The target is a dinitrogenase iron-molybdenum cofactor biosynthesis protein from Desulfovibrionaceae, or possibly one domain of it: MQQRILIPILDNEIAPRFDLATDVLIISLVWVDGKIVDREDKVVVLDHPSPEAVCRLVIVHTVNTVICGGIEGEYYDFLVWKGAEVIDDVVGSTADAMSVLLAGELESGMILQRGDSW

The starting binder is a nanobody (VHH) of 122 residues: QVQLQESGGGSVQPGGSLTLSCAASGYTSGLFLMGWFRQAPGKENEGVAAITLRNGRLTYADSVKGRFTISRDNAKDTVYLRMNSLKPEDTAIYYCASKGPFLSGLPNGWYWGQGTQVTVSS

Backbone model:
Amino acid sequence: MQQRILIPILDNEIAPRFDLATDVLIISLVWVDGKIVDREDKVVVLDHPSPEAVCRLVIVHTVNTVICGGIEGEYYDFLVWKGAEVIDDVVGSTADAMSVLLAGELESGMILQRGDSW
Amino acid sequence: QVQLQESGGGSVQPGGSLTLSCAASGYTSGLFLMGWFRQAPGKENEGVAAITLRNGRLTYADSVKGRFTISRDNAKDTVYLRMNSLKPEDTAIYYCASKGPFLSGLPNGWYWGQGTQVTVSS
């Protein structure tokens, strides 16, 4: 069974603004007997910032969870109505966000610790 | 599996109030969203109100803001939709809906109730 997480990014960080991101990380997890047995990461690059295109990716890829920075209420509500869990206002690296998410601890508004001068 | 059982529908005059309830049963611990959708005759299904269970954030359709209130009783796995100041355009079949994440072996997808009719007639 597959689970998909979508994260608008800037380099290795969660993009501060959902509406300004051009790189979109999509993480596909394969679950067997309650355990993750495979992971595939894909980056989709948009020609220009387009929150509408990001929302379309959520639908097309059957995304379960969106992790993002700031997001306008219109897009937040749209994603919720399409059945995505939106964890917004997160600051930090995508690696830290995924680690905290898989531990069941990621919440909107978190500032995640980095392993360096953060 | 998750089963959703709705109650509280009926007929009221404009300006009246109704409270809908939805009891969830089965394997409910992994649900991340519970809420209400409605379908009026000749219209598409639309979201009405939802609770994101992880953080308690409430989402409302613009057409019901200030009139409808969603709430949850965690002890009973029940959500409520208090509908005040009802208008004829609120006439619809109201569906309870829930969604679970694909973690811990829970089925990924929407669970739907059978629907309950709300009729607001002058």

The site on the target includes a helical stretch bearing Tyr76, Asp77, Val80 and Trp81, followed by Gly83, Ala84, Glu85 and Asp88. It also takes in the N-terminal strand, Trp31, Asn64, Thr65 and a loop around Leu106. Residues are numbered sequentially along each chain, not by an antibody scheme.

All structures and outcomes here come from a structural model, so they are plausible predictions that no experiment has checked. Each candidate is compared with the parent sequence, the best design up to that point.

Problem: What does Arg54→Asp, in the binder's CDR2, do to the starting design?

Solution: The candidate ranks lower and is set aside. Arg54 forms a salt bridge with target Glu85 and a hydrogen bond to the backbone of target Leu106. With aspartate, the model cannot place the binder reliably. A short, negative side chain probably suits this acidic neighbourhood poorly.

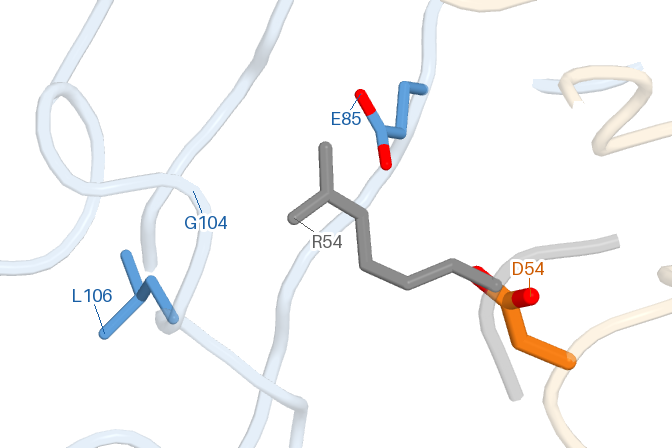
Arg54→Asp near target Glu85, Gly104 and Leu106, with the old side chain gray, the new one orange and target residues blue. The close-ups each come from a single predicted structure, whose polar contacts are dashed; the text counts only contacts that most of the models share.

Problem: How does Phe102→Val, in CDR3, compare?

Solution: It is predicted to bind better and becomes the parent sequence. Phenylalanine rests against target Gln3, whereas valine only grazes Gln3, Thr65 and Glu85. Binder Leu103 gains contact with target Leu101, while Arg54 loses its backbone hydrogen bond. The smaller side chain may let the loop settle more comfortably, since valine itself adds little contact.

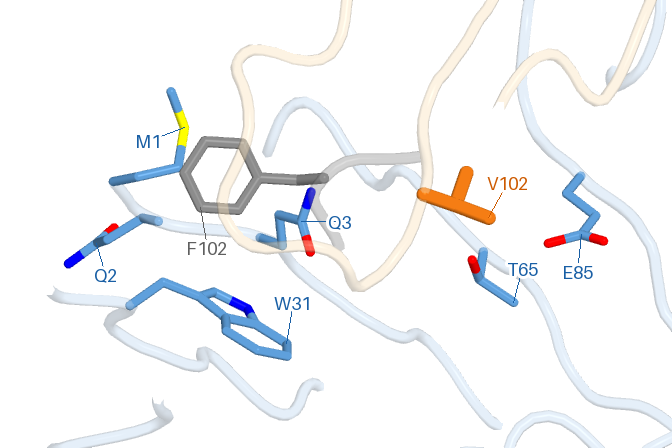
Phe102→Val among target Met1, Gln2, Gln3, Trp31, Thr65 and Glu85.

Problem: What follows from Thr52→Ile in CDR2?

Solution: This candidate ranks lower, so Thr52 stays. Threonine hardly reaches target Tyr76, while isoleucine presses against Tyr76, Asp77 and Val80, and the whole binder shifts. Binder Phe32, Leu33 and Arg54 find new contacts, but Phe37 leaves target Trp81, Arg57 comes off Tyr76, and the salt bridge from Arg54 to Glu85 breaks. The added bulk seems to pry the binder out of a better arrangement.

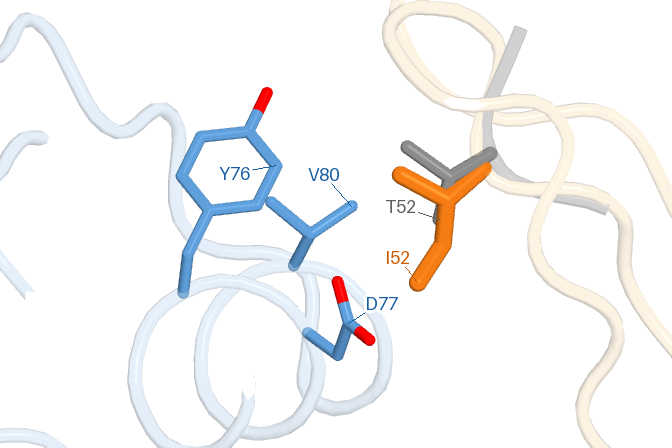
Thr52→Ile beside target Tyr76, Asp77 and Val80, with the old binder laid onto the new pose.

Problem: What is the effect of Leu103→Gly in CDR3?

Solution: Predicted binding is worse, and the parent sequence stands. Leu103 lies against target Trp31 and Leu101, and its backbone forms a hydrogen bond with target Gln3. Glycine keeps none of this and merely brushes target Met1. In this loop, it apparently gives up both hydrophobic and polar contact with little in return.

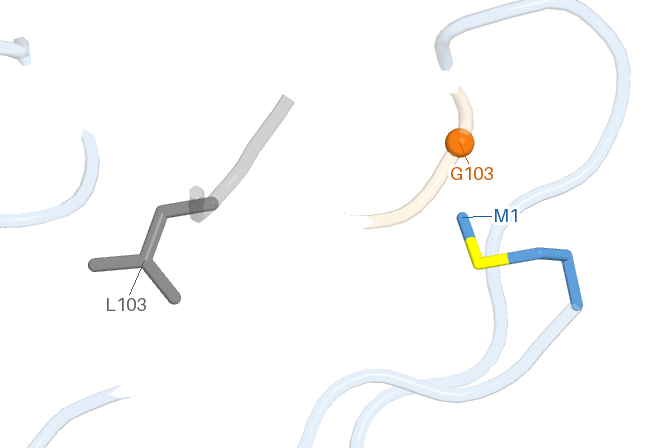
Leu103→Gly near target Met1, with the old binder laid onto the new pose.

Problem: How does the binder respond to Arg57→Val in CDR2?

Solution: It ranks far lower, and the substitution is dropped. Arg57 lies along target Tyr76 and ends in a salt bridge with target Asp88. The valine candidate has no dependable pose to inspect, but a short, uncharged side chain is unlikely to do both jobs.

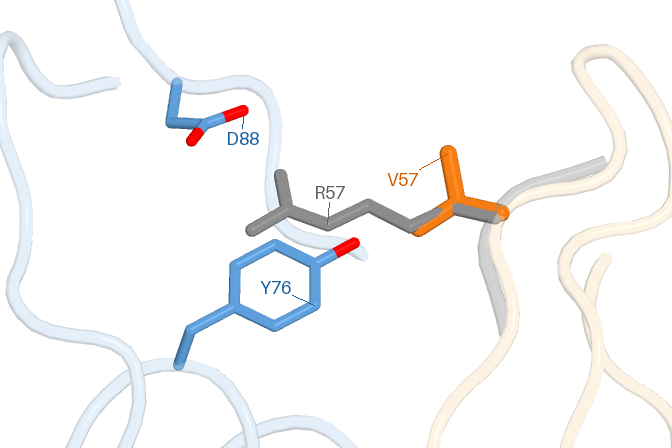
Arg57→Val near target Tyr76 and Asp88, with the candidate laid onto the parent's pose.

Problem: Where does Pro101→Ser, in CDR3, leave the design?

Solution: Far higher in the ranking, and this is the new parent sequence. Proline only skims target Gln3, and serine only skims Glu85, so direct contacts do not explain the gain. Nearby, binder Val102 now sits against target Gln3 and Thr65, and binder Leu103 moves from target Leu101 to target Leu102. Binder Thr59 loses contact with Val80. Removing proline's ring may free the backbone to seat these neighbours better.

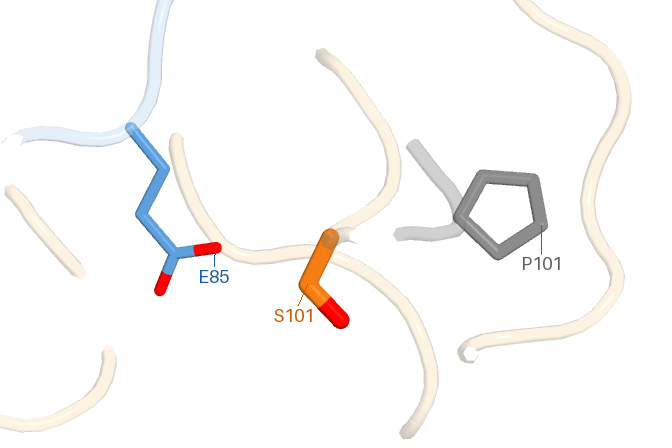
Pro101→Ser next to target Glu85.

Problem: What comes of Phe32→Tyr in CDR1?

Solution: The candidate is predicted to bind worse and is not kept. Both rings lie against target Ala84 and Glu85, and tyrosine adds hydrogen bonding to the backbone along Gly83, Ala84 and Glu85. The contacts alone do not explain the decline. Possibly the hydroxyl pays more to shed its water than it recovers.

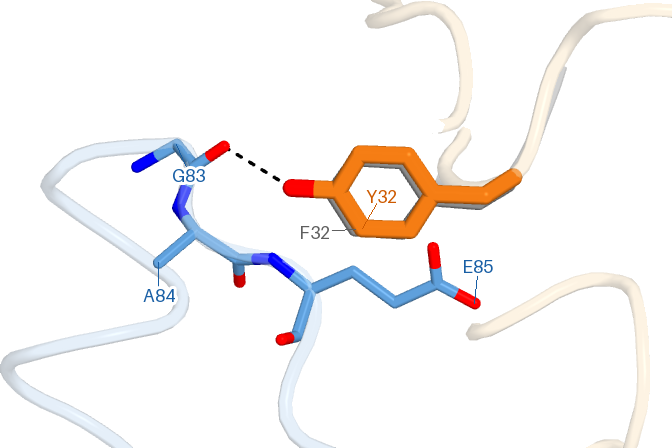
Phe32→Tyr against target Gly83, Ala84 and Glu85.

Problem: How does Phe32→Gly fare at the same position?

Solution: It also ranks lower, leaving Phe32 in place. Glycine gives up the ring's contact with target Ala84 and scarcely meets Glu85. Binder Leu33 moves from target Val80 to Gly83, and Arg54 settles against Glu85 and Ile87. These adjustments do not appear to replace the ring's broad, flat surface.

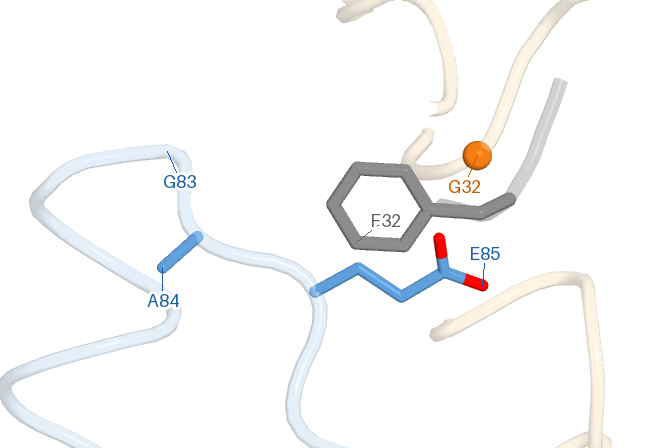
Phe32→Gly beside target Gly83, Ala84 and Glu85.

Problem: What happens with Arg57→Leu in CDR2?

Solution: Predicted binding is far worse, so arginine remains. Leucine preserves the contact with target Tyr76 but cannot form the salt bridge with Asp88. Taken with the valine result, this suggests that hydrophobic contact is not enough here and that arginine's reach and positive charge matter.

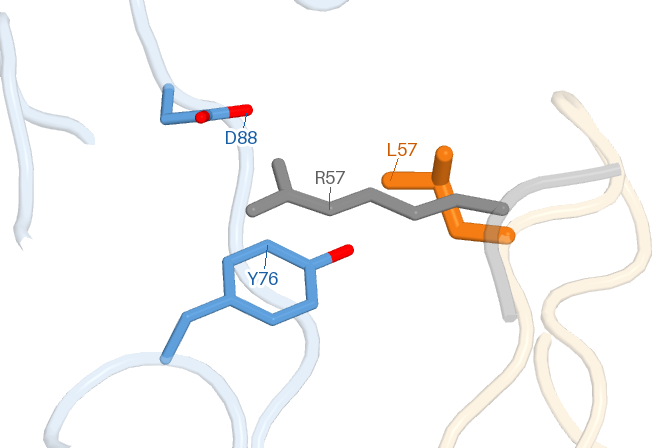
Arg57→Leu near target Tyr76 and Asp88.

Problem: What does Trp110→Tyr, in CDR3, change?

Solution: The candidate falls far below the parent sequence and is discarded. Tryptophan covers target Gly83, where the absence of a side chain lets a ring approach the backbone closely. Tyrosine retains that contact and adds a hydrogen bond to the backbone of target Val80, so the contacts give no clear reason for the drop. The larger indole may fill the space better or support the binder's own loop.

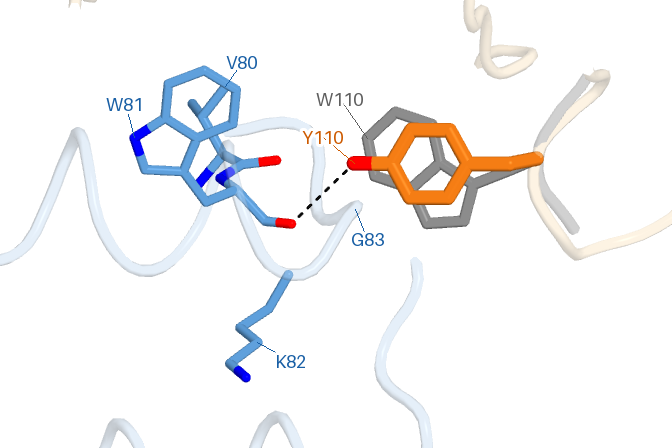
Trp110→Tyr over target Val80, Trp81, Lys82 and Gly83.

Problem: How does Val102→Pro, in CDR3, rank?

Solution: Far lower, and Val102 is retained. Valine contacts target Gln3, Thr65 and Leu101. Proline keeps Gln3 but exchanges the others for Asn64, and binder Asn108 loses its hydrogen bond to that same Asn64. Proline's constrained backbone probably bends the loop into a less suitable shape.

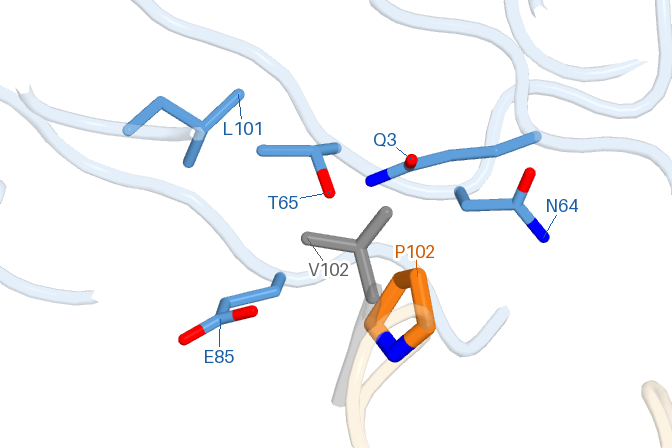
Val102→Pro among target Gln3, Asn64, Thr65, Glu85 and Leu101.

Problem: What is the result of Lys99→Leu in CDR3?

Solution: This candidate is predicted to bind far worse and goes no further. Both side chains touch target Gly83, but only lysine can donate a hydrogen bond to its backbone. Binder Phe32 also loses Ala84, Val102 drifts from Thr65 toward Met1 and Trp31, and Leu103 leaves target Leu102. A new hydrogen bond from Arg54 to the backbone of target Gly104 does not make up for it. Lysine's amine seems to help hold the surrounding loops in register.

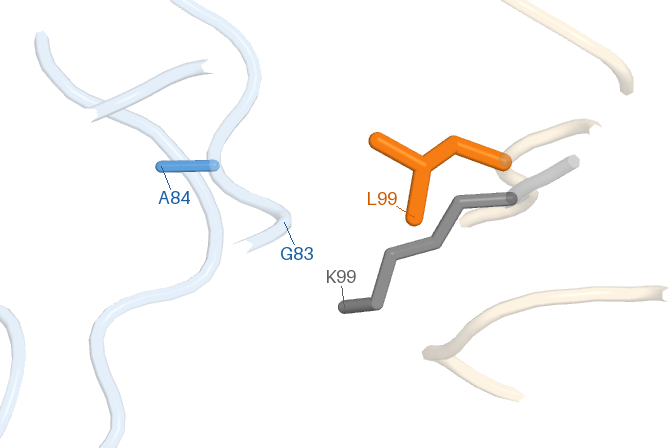
Lys99→Leu beside target Gly83 and Ala84.

Problem: What about Leu33→Val in CDR1?

Solution: The ranking is essentially level, and the parent sequence is unchanged. Leucine rests on target Val80, which the shorter valine only just reaches. Binder Arg57 meanwhile switches its salt bridge from target Asp88 to Asp77. Close packing at position 33 appears dispensable, and Arg57 may be able to use either acid.

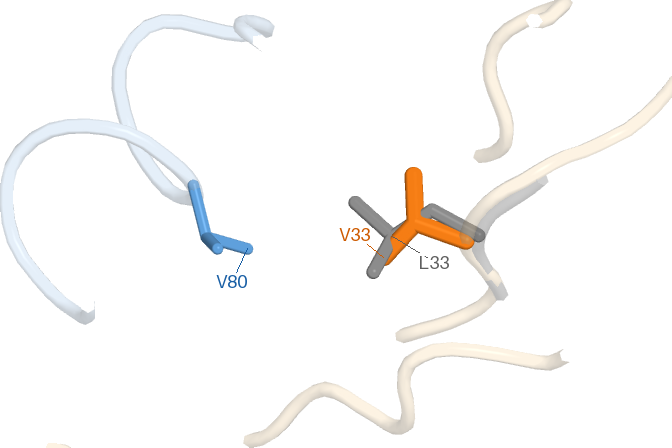
Leu33→Val next to target Val80.

Problem: How does the design fare with Trp110→Leu in CDR3?

Solution: It ranks far lower, so tryptophan stays. Leucine loses target Gly83 and finds no lasting contact of its own. Binder Phe37 comes off Trp81, Thr59 comes off Asp77, and Arg57 swaps Asp88 for Asp77, while Thr52 picks up Val80 and Asn55 forms a hydrogen bond with Tyr76. Since tyrosine also does badly, the full size and shape of the indole are probably what count.

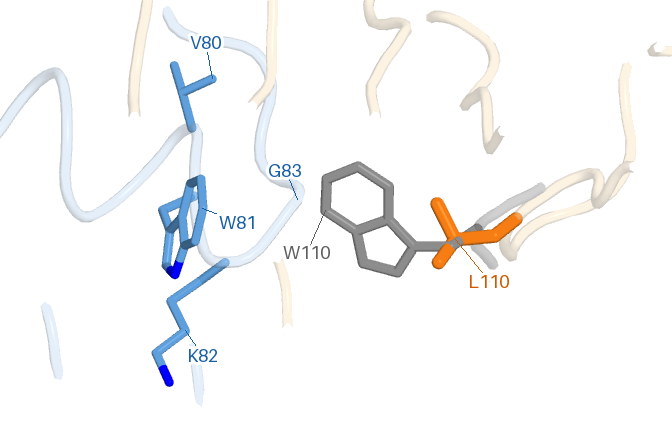
Trp110→Leu near target Val80, Trp81, Lys82 and Gly83.

Problem: What does Leu103→Gly do in the present parent sequence, which carries Ser101?

Solution: This time the candidate ranks higher, and it is carried forward. Leucine's contacts with target Trp31 and Leu102 disappear, as does that of binder Val102 with Thr65. In exchange, the glycine backbone forms a hydrogen bond with target Gln3, binder Asn108 also bonds to Gln3, and Ser101 bonds to Glu85.

The earlier attempt differs only in having proline at binder position 101, so the substitution's value depends on that neighbour. Serine and glycine together probably let the loop adopt a shape that presents its polar groups to the target.

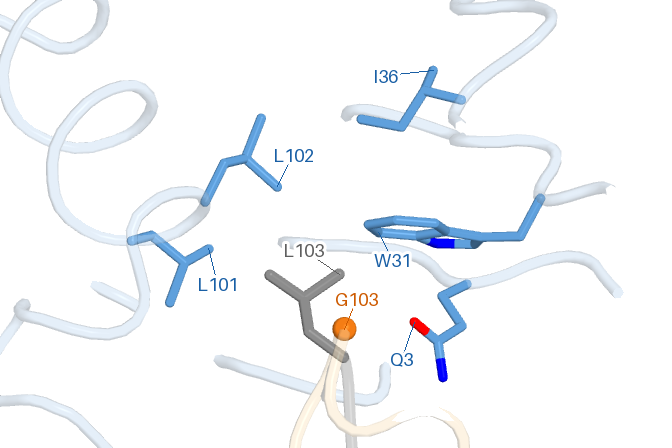
Leu103→Gly near target Gln3, Trp31, Ile36, Leu101 and Leu102.

Problem: What is the outcome of Phe32→Leu in CDR1?

Solution: Predicted binding is far worse, and Phe32 is kept. The ring's contact with target Ala84 and Glu85 gives way to a complex that the model cannot position with confidence. With tyrosine and glycine also ranking below their parent, the site seems to prefer a flat ring with no polar tip.

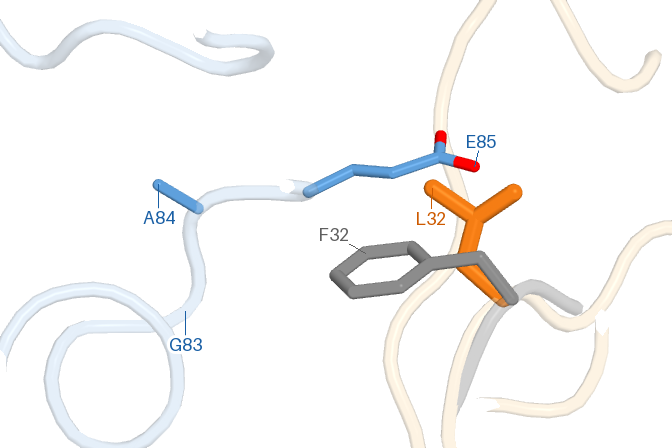
Phe32→Leu near target Gly83, Ala84 and Glu85, with the candidate laid onto the parent's pose.

Problem: How does Gly103→Phe, in CDR3, compare with the parent sequence?

Solution: It ranks lower and is not adopted. Phenylalanine spreads across target Gln3, Leu29, Trp31, Leu101 and Leu102, but the backbone hydrogen bond to Gln3 is lost. Once Ser101 is present, the loop shape that glycine allows appears to be worth more than covering this hydrophobic patch with leucine or phenylalanine.

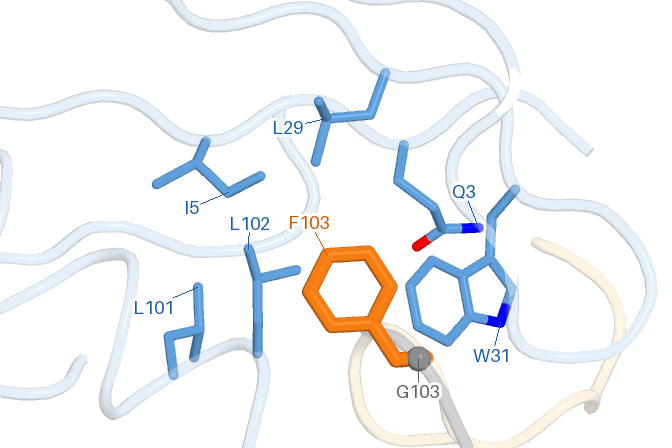
Gly103→Phe among target Gln3, Ile5, Leu29, Trp31, Leu101 and Leu102.

The best design overall carries Pro101→Ser/Phe102→Val/Leu103→Gly. It ranks far higher than the start, and its interface is predicted with confidence.

Its sequence is: QVQLQESGGGSVQPGGSLTLSCAASGYTSGLFLMGWFRQAPGKENEGVAAITLRNGRLTYADSVKGRFTISRDNAKDTVYLRMNSLKPEDTAIYYCASKGSVGSGLPNGWYWGQGTQVTVSS

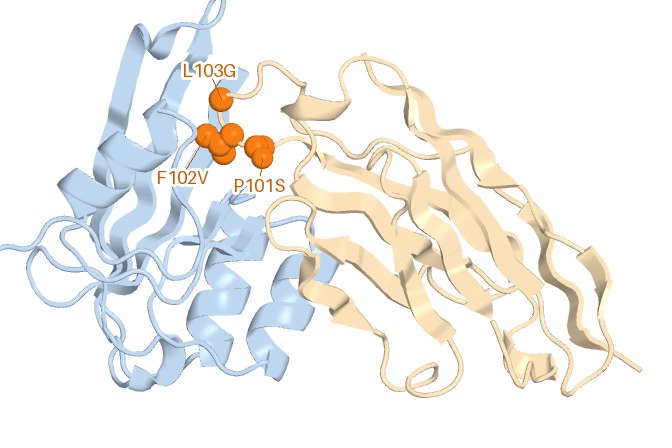
The final complex, with the target pale blue, the binder pale orange and the side chains that differ from the start as orange spheres.

Against this target, the predictions favor a binder with large anchoring side chains beside a small, adaptable stretch of CDR3. The anchors are Phe32 on target Ala84 and Glu85, Trp110 over Gly83, Lys99 bonding to the Gly83 backbone, and Arg57 spanning Tyr76 and Asp88. Arginine is also preferred to aspartate at binder position 54, where it ends up beside target Gly104 and Glu107. Binder Phe37, Ala50 and Thr59 meet target Trp81, though no candidate tests them, and position 33 accepts leucine or valine.

In CDR3, the favored combination is Ser101 bonding to target Glu85, a compact Val102 against Gln3 and Asn64, and Gly103 offering its backbone to Gln3, with Asn108 bonding to Gln2, Gln3 and Asn64. Glycine helps with serine at 101 but not with proline there.

The predictions argue against proline at 101 or 102, a bulky side chain at 103 in this loop, extra bulk at 52, aliphatic replacements for Arg57 or Lys99, and even close aromatic substitutes for Phe32 or Trp110. An added hydrogen bond or a wider hydrophobic contact is not enough by itself to make a design rank higher.